# Exploring mutations in a minibinder against a VOC domain protein

The target was a VOC domain-containing protein from Actinomycetes, possibly one domain of a longer chain. The binder was a helical miniprotein of 79 residues.

Target sequence: MIERMTHHRILPRLIVPDPDRASAYYRDALGAEEVFRAPGDDGRPTVVEHRLGGSSFRVSPAVPAWGWLSPDDLGGSAVLMEIEVDDPDGTGARMTAADGAEVAVPIENRPYGKRSGRIRDPFGHLWIITGEPR

Starting binder sequence: SWWDDLEEETEKELADLSGKDKKAAKALIKEVMGYLMFKKWSEKTIKLWAKSIRKAAKVHEGDMESFIAKTWEMLLDNQ

This is the structural model for those sequences.
Amino acid sequence: MIERMTHHRILPRLIVPDPDRASAYYRDALGAEEVFRAPGDDGRPTVVEHRLGGSSFRVSPAVPAWGWLSPDDLGGSAVLMEIEVDDPDGTGARMTAADGAEVAVPIENRPYGKRSGRIRDPFGHLWIITGEPR
Amino acid sequence: SWWDDLEEETEKELADLSGKDKKAAKALIKEVMGYLMFKKWSEKTIKLWAKSIRKAAKVHEGDMESFIAKTWEMLLDNQ
């Protein structure tokens, strides 16, 4: 019996140095809600799942033997995370409040009718933050 | 016993789930803990798993079949 999915979903997994620190950061900066964590053998989480609006993402530590590398390990990011938010300025301010975050492209009203910018978080992941103009 | 204490804690924390969801979550905790004990994981980490499942079960109320599958996937594929 094959059951058809009525909705396909993508569930990104962000590789970070410390999932506890990353989970706290994404909660504070993005309003992401932790919905499950899997303790590893040493008690540290091997994956933490977050919900953000109608979307979800996970964070996990690097495991080089499996090819799971953080942006710091890679010297860059192979994936850009784009989010649409109610308040791009507020989100940007919270994201850059932490040490190690940086503004890659300022959040500004764009000619295509959105307010958008790019922020690199403390773990090296690049976020495109988009919302409605002010 | 710590097992009995854990069962009391589970009953208390899951008291507000529907009877069907509560039963499913309790069975899941028992199965996962049994698996981890068989694999000789530490008591500390087994307790952390039970805590994680209890907390997550409340967030996943109404979606227990998917939650059960997610729990096993998160355990088996991330160790």
């Amino acid at each position: 019996m094959i059951e058809r999915m009525t909705h396909h979903r993508i569930l990104p997994r962000l590789i970070v140095p410390d999932p506890d620190r990353a989970s706290a950061y994404y909660r504070d900066a993005l309003g992401a809600e932790e919905v499950f964590r899997a303790p590893g053998d040493d008690g540290r989480p091997t994956v933490v799942e977050h919900r953000l609006g109608g979307s979800s993402f996970r964070v996990s530590p690097a495991v080089p033997a499996w090819g799971w590398l953080s942006p710091d390990d890679l010297g860059g990011s192979a994936v850009l995370m784009e989010i649409e938010v109610d308040d791009p300025d507020g989100t940007g301010a919270r994201m850059t409040a932490a040490d190690g975050a940086e503004v890659a492209v300022p959040i500004e009203n764009r000619p295509y009718g959105k307010r958008s910018g790019r922020i690199r978080d403390p773990f090296g992941h690049l976020w495109i933050i988009t919302g409605e103009p002010r | 016993s710590w097992w009995d204490d854990l069962e009391e804690e589970t009953e208390k924390e899951l008291a507000d789930l529907s009877g069907k969801d509560k039963k499913a979550a309790k069975a899941l905790i028992k199965e996962v803990m049994g698996y981890l004990m068989f694999k000789k994981w530490s008591e500390k980490t087994i307790k952390l798993w039970a805590k994680s499942i209890r907390k997550a079960a409340k967030v996943h109320e109404g979606d227990m079949e998917s939650f059960i599958a997610k729990t096993w996937e998160m355990l088996l594929d991330n160790q």

The site centered on a target strand running from Glu33 to Pro39, which displayed Val35 and Phe36 and led into a loop spanning Gly40 to Gly43. Neighboring strands contributed Arg13, Thr46, Val47, Glu49, Arg51 and Arg58. The binder faced this surface with its third and fourth helices and the adjoining loops.

All structures and binding outcomes here came from computation, with no experiment behind them. Each trial mutated the best binder so far, called the working design, and was compared with it. Mutations always refer to binder residues.

## Trial 1: Gln79Ile

Gln79, the binder's last residue, only grazed the target's Pro39, Gly40, Asp41, Thr46 and Trp66. With isoleucine there, predicted affinity increased, and the variant became the working design.

Ile79 merely brushed Pro39 and Thr46. Elsewhere, the binder's Glu61 formed a salt bridge with target Arg51, and the backbone of binder Val59 hydrogen-bonded to the same arginine, while contacts with target Val35 and Arg37 thinned. The benefit may therefore have been indirect.

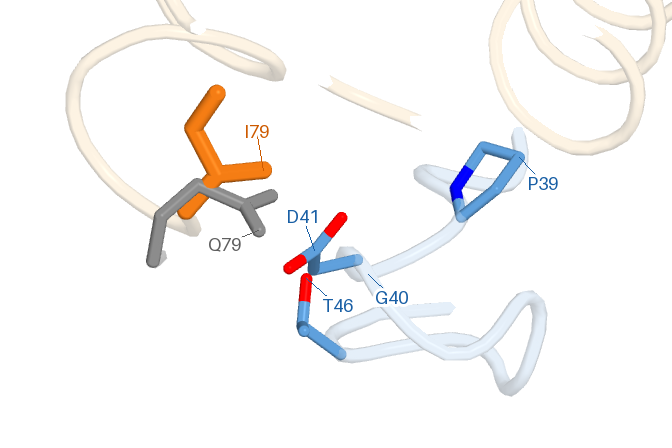
Gln79Ile, with the old side chain in gray, the new one in orange, and target Pro39, Gly40, Asp41 and Thr46 in blue. These views use one predicted model apiece and draw its polar contacts as dashes; only those that persist from model to model count as bonds in the text.

## Trial 2: Glu61Gln

Glu61, in the loop between the third and fourth helices, lay against target Arg51 and paired with its charge. Predicted affinity decreased sharply with glutamine.

Gln61 made no lasting target contact, and the hydrogen bond from binder Val59 to Arg51 disappeared too. Glutamine is about the size of glutamate but neutral, so the negative charge probably anchored this loop.

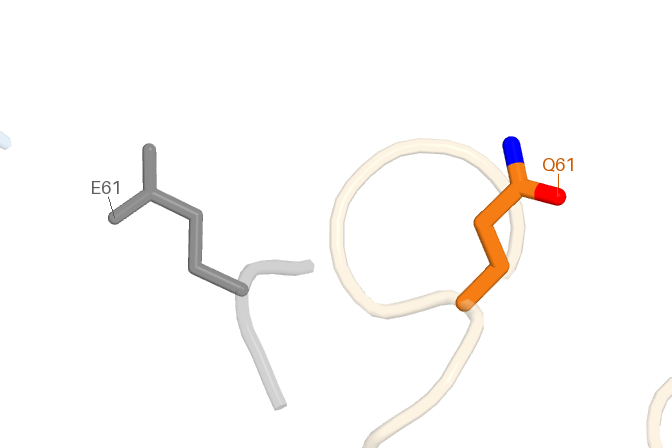
Glu61Gln, with the old binder superimposed on the new pose and no target residue near enough to draw.

## Trial 3: Trp49Val, Ala56Ile and Glu73Trp

Trp49 covered target Phe36, Ala38 and Pro39 and hydrogen-bonded to the Pro39 backbone. Ala56 touched Phe36, and Glu73 formed a salt bridge with target Arg58. Together, the mutations were predicted to weaken binding greatly.

The variant could not be placed reliably on the target. Valine has neither tryptophan's broad ring nor its hydrogen-bond donor, but the added bulk or lost charge at the other positions could also have been responsible.

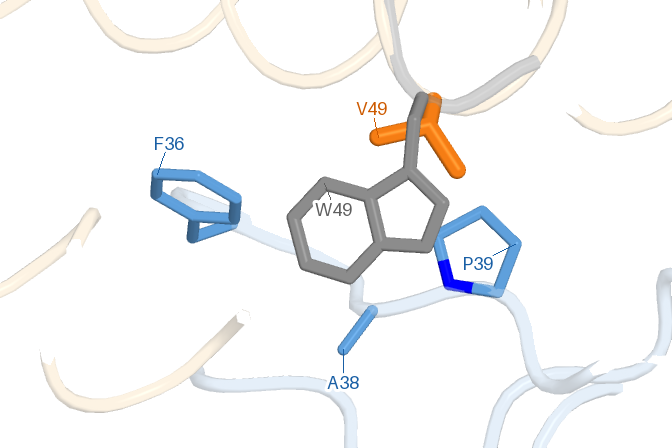
Trp49Val, with the variant overlaid on the earlier pose beside target Phe36, Ala38 and Pro39.

## Trial 4: Ala56Leu

Ala56, on the third helix, rested its methyl group against target Phe36. Leucine alone caused a large decrease in predicted affinity.

No dependable binding arrangement emerged. Although leucine often suits an aromatic neighbor, the helix probably sat too close to the target to admit it.

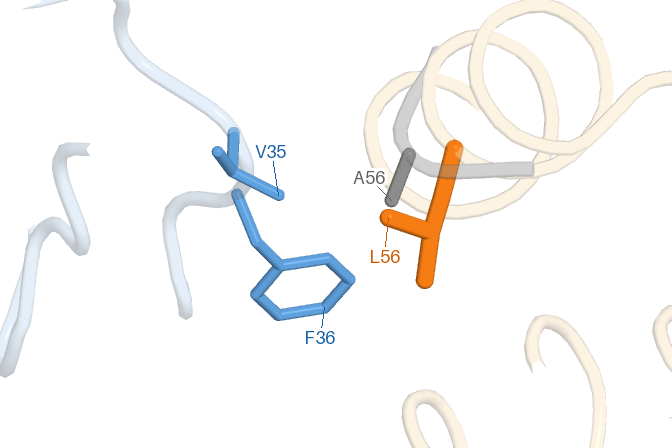
Ala56Leu beside target Val35 and Phe36.

## Trial 5: Ser52Ala, Val59Leu and Glu73Lys

Ser52 hydrogen-bonded to the backbone of target Arg37. Val59 contacted target Val35 and Arg51, and Glu73 paired with Arg58. This combination was predicted to weaken binding.

Ala52 still touched Arg37 but lacked the hydroxyl for a hydrogen bond. Leu59 kept Val35 and lost Arg51, while Lys73 found no partner. The binder's Lys70 also left target Phe36. These losses may have added up.

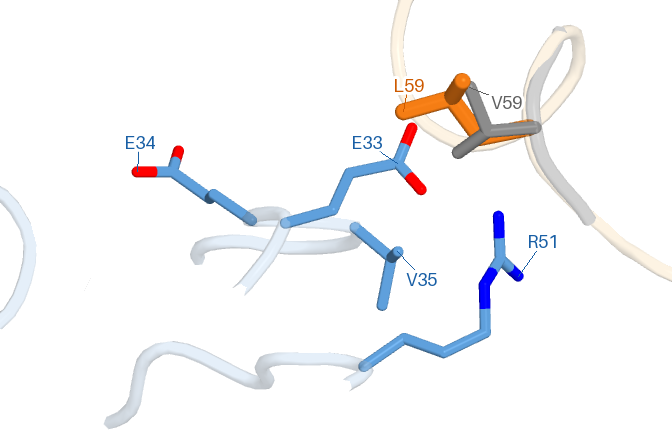
Val59Leu near target Glu33, Glu34, Val35 and Arg51.

## Trial 6: Glu31Gln, Ala57Val and Val59Lys

Glu31 and Ala57 had no consistent target partners, whereas Val59 lay against Val35 and bonded through its backbone to Arg51. Predicted affinity increased, and all three mutations entered the working design.

Lys59 kept both interactions and added a hydrogen bond to the backbone of target Glu34. The binder's Met74 also regained contact with target Arg37. Lysine plausibly fitted because it combines a nonpolar stem with a polar tip, though Gln31 and Val57 could have helped without engaging the target.

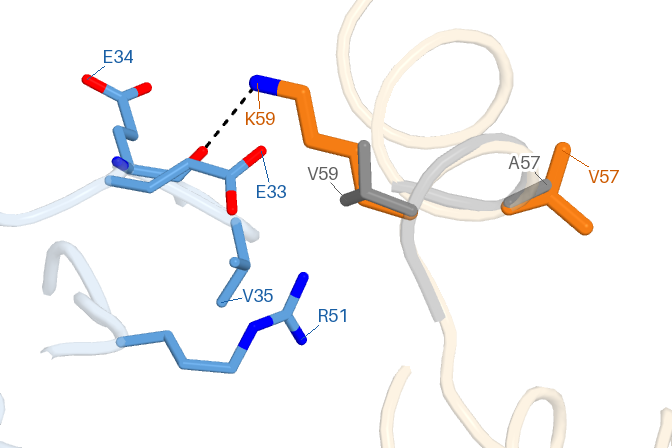
Val59Lys and Ala57Val, with target Glu33, Glu34, Val35 and Arg51.

## Trial 7: Ala56Asp

Ala56 still sat against target Phe36. Aspartate was predicted to weaken binding severely.

The model could not settle on a bound position. Burying a charge beside an aromatic ring is costly, but since nonpolar leucine had also fared badly, limited room was the simpler shared explanation.

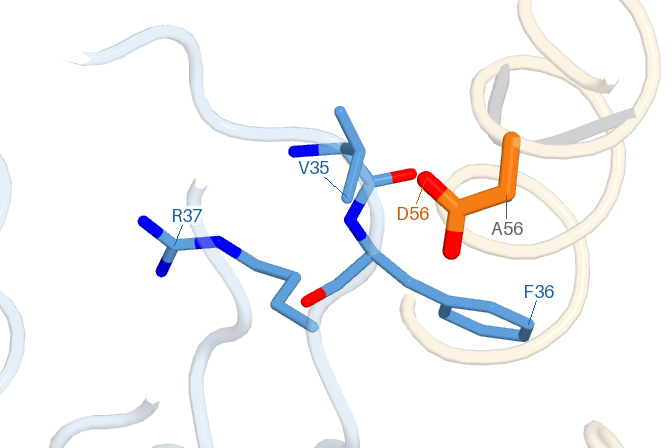
Ala56Asp, with the variant overlaid on the earlier pose near target Val35, Phe36 and Arg37.

## Trial 8: Leu48Tyr, Lys59Ile and Glu73Lys

Leu48 leaned on target Pro39 and Gly43, Lys59 engaged Glu34, Val35 and Arg51, and Glu73 paired with Arg58. A steep decrease in predicted affinity followed.

The complex was too uncertain to read contacts from. Tyrosine may have crowded the target loop, isoleucine lacked lysine's polar tip, and Lys73 may have been repelled by Arg58.

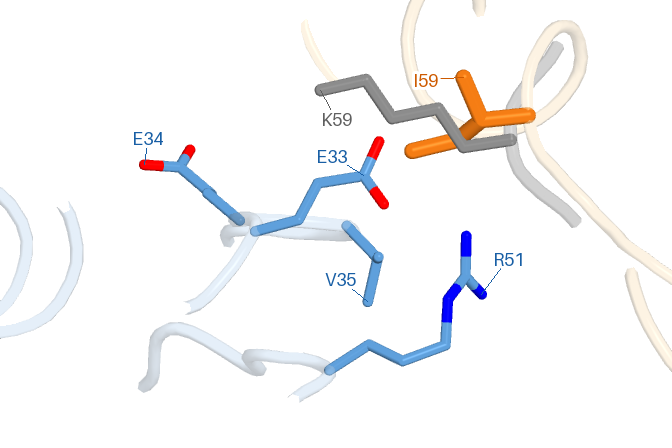
Lys59Ile, with the variant overlaid on the earlier pose near target Glu33, Glu34, Val35 and Arg51.

## Trial 9: Glu65Lys, Met74Phe and Asn78Arg

Glu65 had no regular target contact. Met74 nestled among target Phe36, Arg37, Ala38 and Val47, while Asn78 touched Val47 and hydrogen-bonded to Arg13 and, through its backbone, Thr46. The variant was predicted to weaken binding substantially.

Its placement was unreliable. A rigid ring may not have fitted where flexible methionine did, and Arg78 would have brought a positive charge toward Arg13.

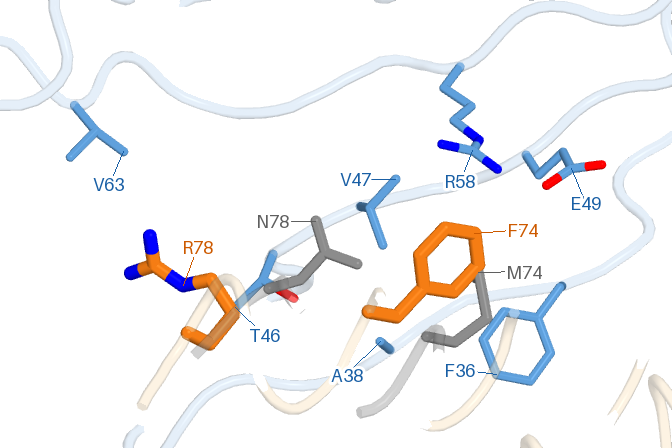
Met74Phe and Asn78Arg, with target residues including Phe36, Ala38, Thr46 and Val47.

## Trial 10: Thr45Ser, Leu48Lys and Glu73Lys

Thr45 touched target Asp41 and hydrogen-bonded to its backbone, Leu48 met Pro39 and Gly43, and Glu73 paired with Arg58. Predicted affinity decreased markedly.

Ser45 and Lys48 kept the old contacts, and each added a hydrogen bond to the Gly43 backbone. However, the Arg58 salt bridge vanished, along with binder Asn78's bond to Thr46 and Glu61's close fit against Arg51. The extra hydrogen bonds apparently could not compensate.

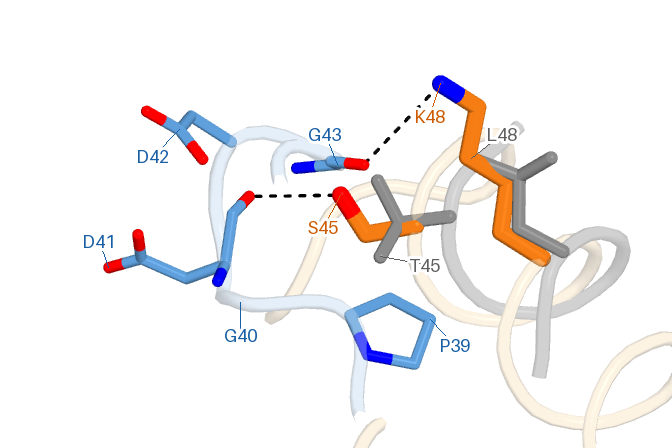
Thr45Ser and Leu48Lys along the target stretch from Pro39 to Gly43.

## Trial 11: Thr10Asn

Thr10, on the first helix, made no persistent contact with the target. Asparagine left predicted affinity essentially unchanged and was not kept.

Asn10 found no partner either, as expected for a polar swap away from the interface.

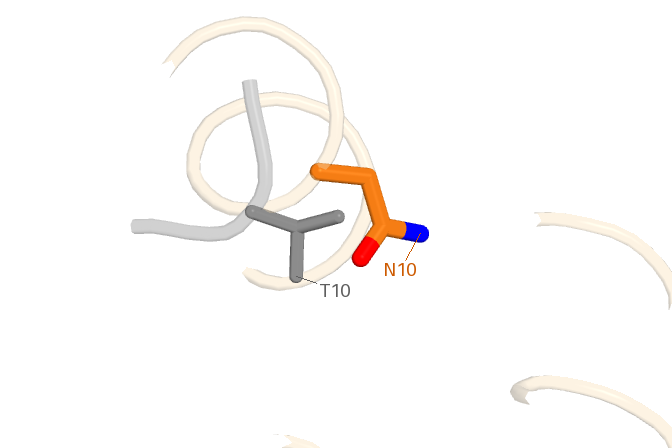
Thr10Asn, with no target residue within drawing range.

## Trial 12: Leu48Glu, Ala56His and Lys70Val

Leu48 contacted target Pro39 and Gly43, and Ala56 touched Phe36. Lys70 lay along Phe36 and formed a salt bridge with Glu49, although it was also near the positive Arg58. These mutations were predicted to weaken binding considerably.

No trustworthy complex resulted. Histidine at the apparently cramped position 56 might have been enough, but Glu48 also put a charge on a nonpolar contact and Val70 could not pair with Glu49.

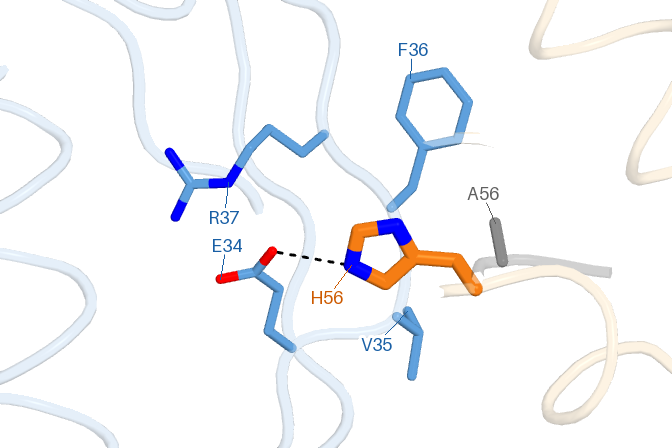
Ala56His near target Glu34, Val35, Phe36 and Arg37.

## Trial 13: Trp41Ile, Leu48Gln and Phe67Ile

The binder's Trp41 covered target Gly40 and Asp41, Leu48 met Pro39 and Gly43, and Phe67 adjoined Phe36. The decrease in predicted affinity was large.

How this variant would sit remained unresolved. Replacing two aromatic rings and a leucine probably removed too much nonpolar surface, though their individual shares were unknown.

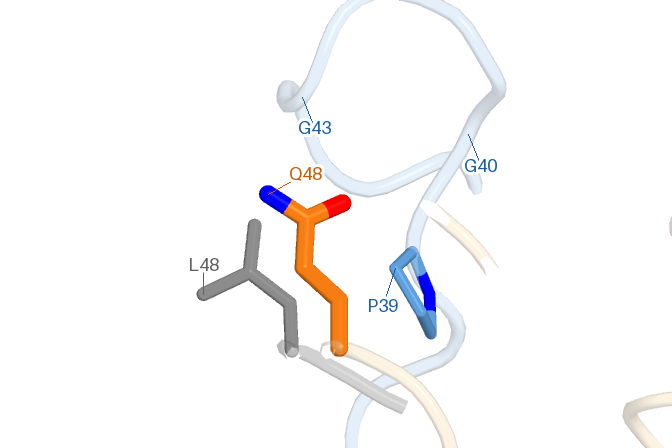
Leu48Gln beside target Pro39, Gly40 and Gly43.

## Trial 14: Gly34Arg

The binder's Gly34, on the second helix, did not engage the target. With arginine, predicted affinity held about level, and the working design stayed as it was.

Arg34 made no stable target contact, which probably explained why so large a side chain was tolerated.

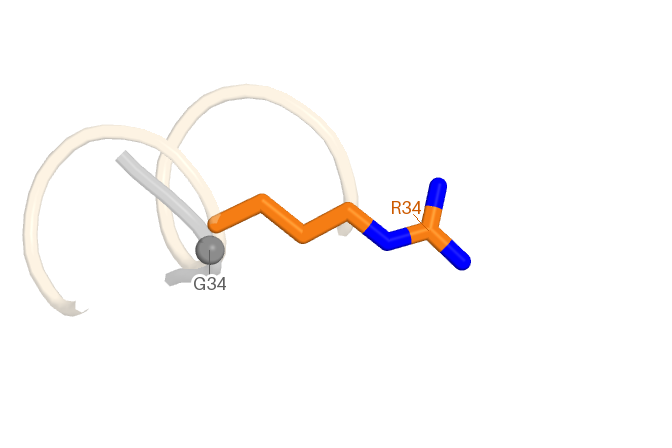
Gly34Arg, with no target residue close enough to show.

## Trial 15: Leu48Ala, Lys59Glu and Lys70Pro

Leu48 rested on target Pro39 and Gly43, Lys59 met Glu34, Val35 and Arg51, and Lys70 contacted Phe36 and Glu49. Predicted affinity decreased drastically.

The prediction offered no convincing bound structure. Proline may have distorted the fourth helix, while alanine shortened one contact and Glu59 brought negative charge toward the target's acidic Glu33 and Glu34.

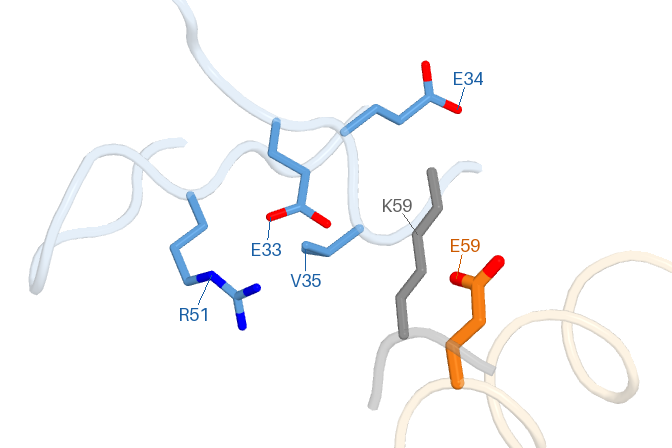
Lys59Glu near target Glu33, Glu34, Val35 and Arg51.

## Trial 16: Lys59Glu, Lys70Trp and Thr71Ile

Lys59 reached target Glu34, Val35 and Arg51. Lys70 and Thr71 both bordered Phe36, and Lys70 also paired with Glu49. The set was predicted to weaken binding by a wide margin.

Trp70 touched Val35 and Phe36 and exchanged the Glu49 salt bridge for a hydrogen bond, while Ile71 kept Phe36. Glu59 gave up its former contacts, approached the like-charged Glu33 and formed a salt bridge with Arg51, which the binder's Glu61 lost. The new pairing thus seemed to displace an existing one, although no mutation could be singled out.

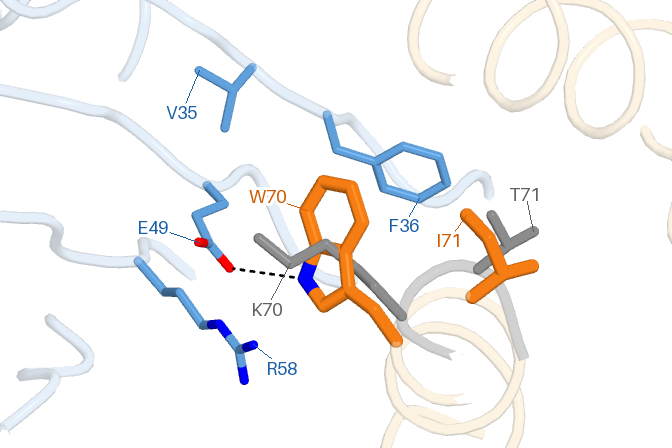
Lys70Trp and Thr71Ile, with target Val35, Phe36, Glu49 and Arg58.

## Trial 17: Lys20Glu

Lys20, on the second helix, had no sustained target contact. Reversing its charge made no appreciable difference to predicted affinity, and the mutation was dropped.

Glu20 also stayed clear of the target, presumably too distant for its charge to matter.

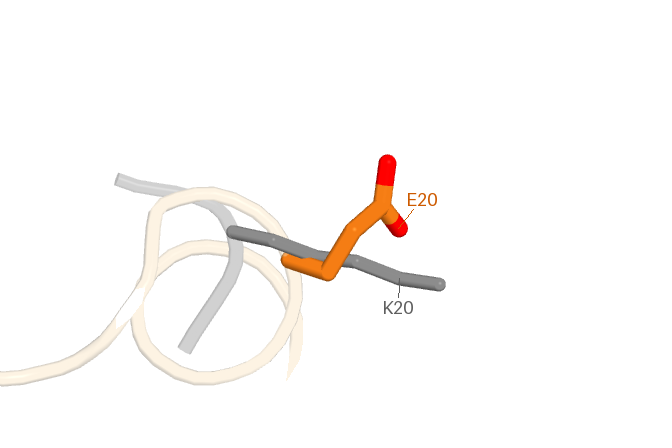
Lys20Glu, with no target residue nearby to draw.

## Trial 18: Thr10Asn, Met33Leu and Thr45Ala

Thr10 and Met33 lay outside the interface, while Thr45 touched target Asp41 and hydrogen-bonded to its backbone. The three mutations were predicted to strengthen binding and joined the working design.

Ala45 kept the contact but lost the hydrogen bond, and the binder's Ser42 formed new backbone-mediated hydrogen bonds with Asp41. The smaller side chain may have let the two loops settle together. Thr10Asn had been neutral alone, but Leu33 could have contributed indirectly despite making no target contact.

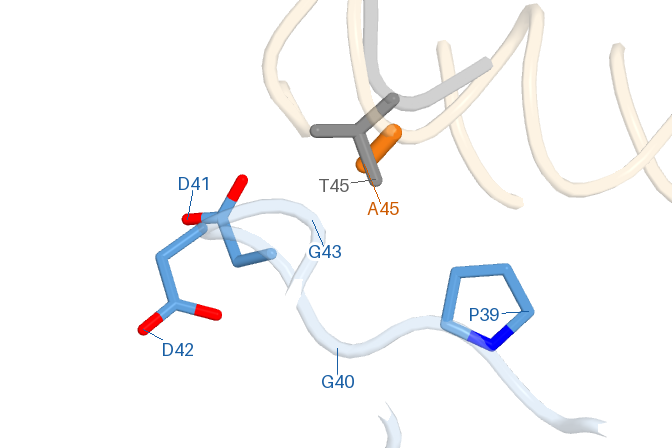
Thr45Ala beside the target stretch from Pro39 to Gly43, including Asp41.

## Trial 19: Lys44Arg, Ser52Glu and Glu73Asp

Lys44 skimmed target Asp42 and Gly43, Ser52 hydrogen-bonded to the Arg37 backbone, and Glu73 paired with Arg58. Predicted affinity decreased heavily.

The variant had no well-defined position on the target. Glutamate may have been too large for serine's place and lacked its hydrogen-bond donor, while the shorter Asp73 may have struggled to reach Arg58.

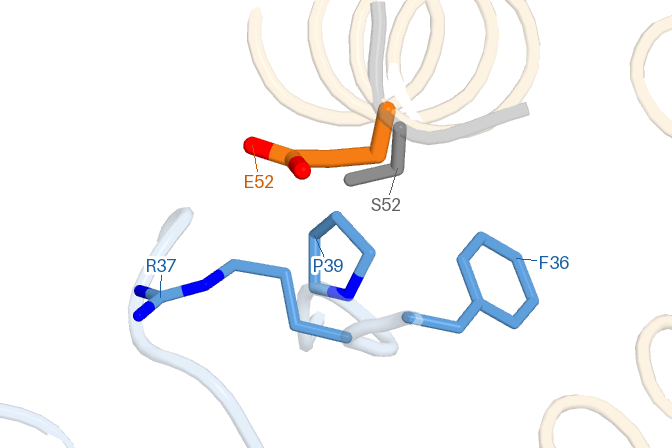
Ser52Glu near target Phe36, Arg37 and Pro39.

## The resulting design

The best design came from trial 18 and carried Thr10Asn, Glu31Gln, Met33Leu, Thr45Ala, Ala57Val, Val59Lys and Gln79Ile. Its predicted affinity was far higher than the starting binder's, and its interface was modelled with confidence.

Final binder sequence: SWWDDLEEENEKELADLSGKDKKAAKALIKQVLGYLMFKKWSEKAIKLWAKSIRKAVKKHEGDMESFIAKTWEMLLDNI

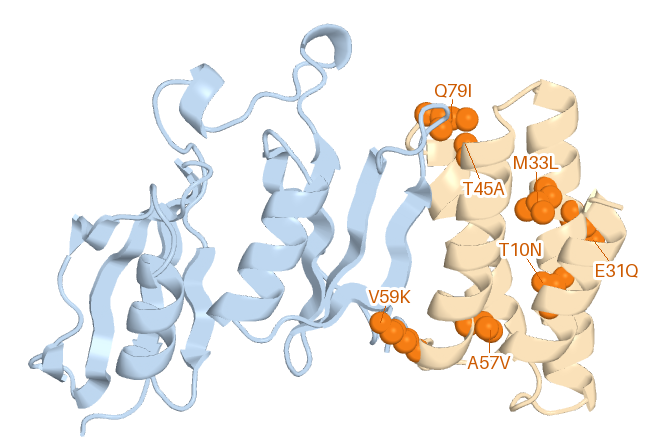
The final complex, with the target in pale blue, the binder in pale orange and the mutated side chains as orange spheres.

## What this target wants from a binder

The predictions favored a close, largely nonpolar fit around target Phe36, supplied by binder Trp49, Ala56, Phe67, Lys70, Thr71 and Met74. Position 56 appeared to need a very small side chain, since leucine and aspartate each lowered predicted affinity sharply. The case for aromatic rings at 41, 49 and 67, leucine at 48 and flexible methionine at 74 rested on contacts and combined mutations, so it was less certain.

Around that core, the predictions favored complementary charges: Glu61 for target Arg51, the best-supported pair, along with Lys70 for Glu49 and Glu73 for Arg58. The best design also used lysine at 59 to reach the target backbone, small polar residues at 42, 52 and 78 for hydrogen bonds, and alanine at 45 beside the target loop.

The changes to avoid, by these predictions, were crowding the central strand, stripping nonpolar cover and disrupting salt bridges, even in exchange for new hydrogen bonds. The distant binder positions 10, 20 and 34 tolerated the single mutations tried but gave no predicted gain from them.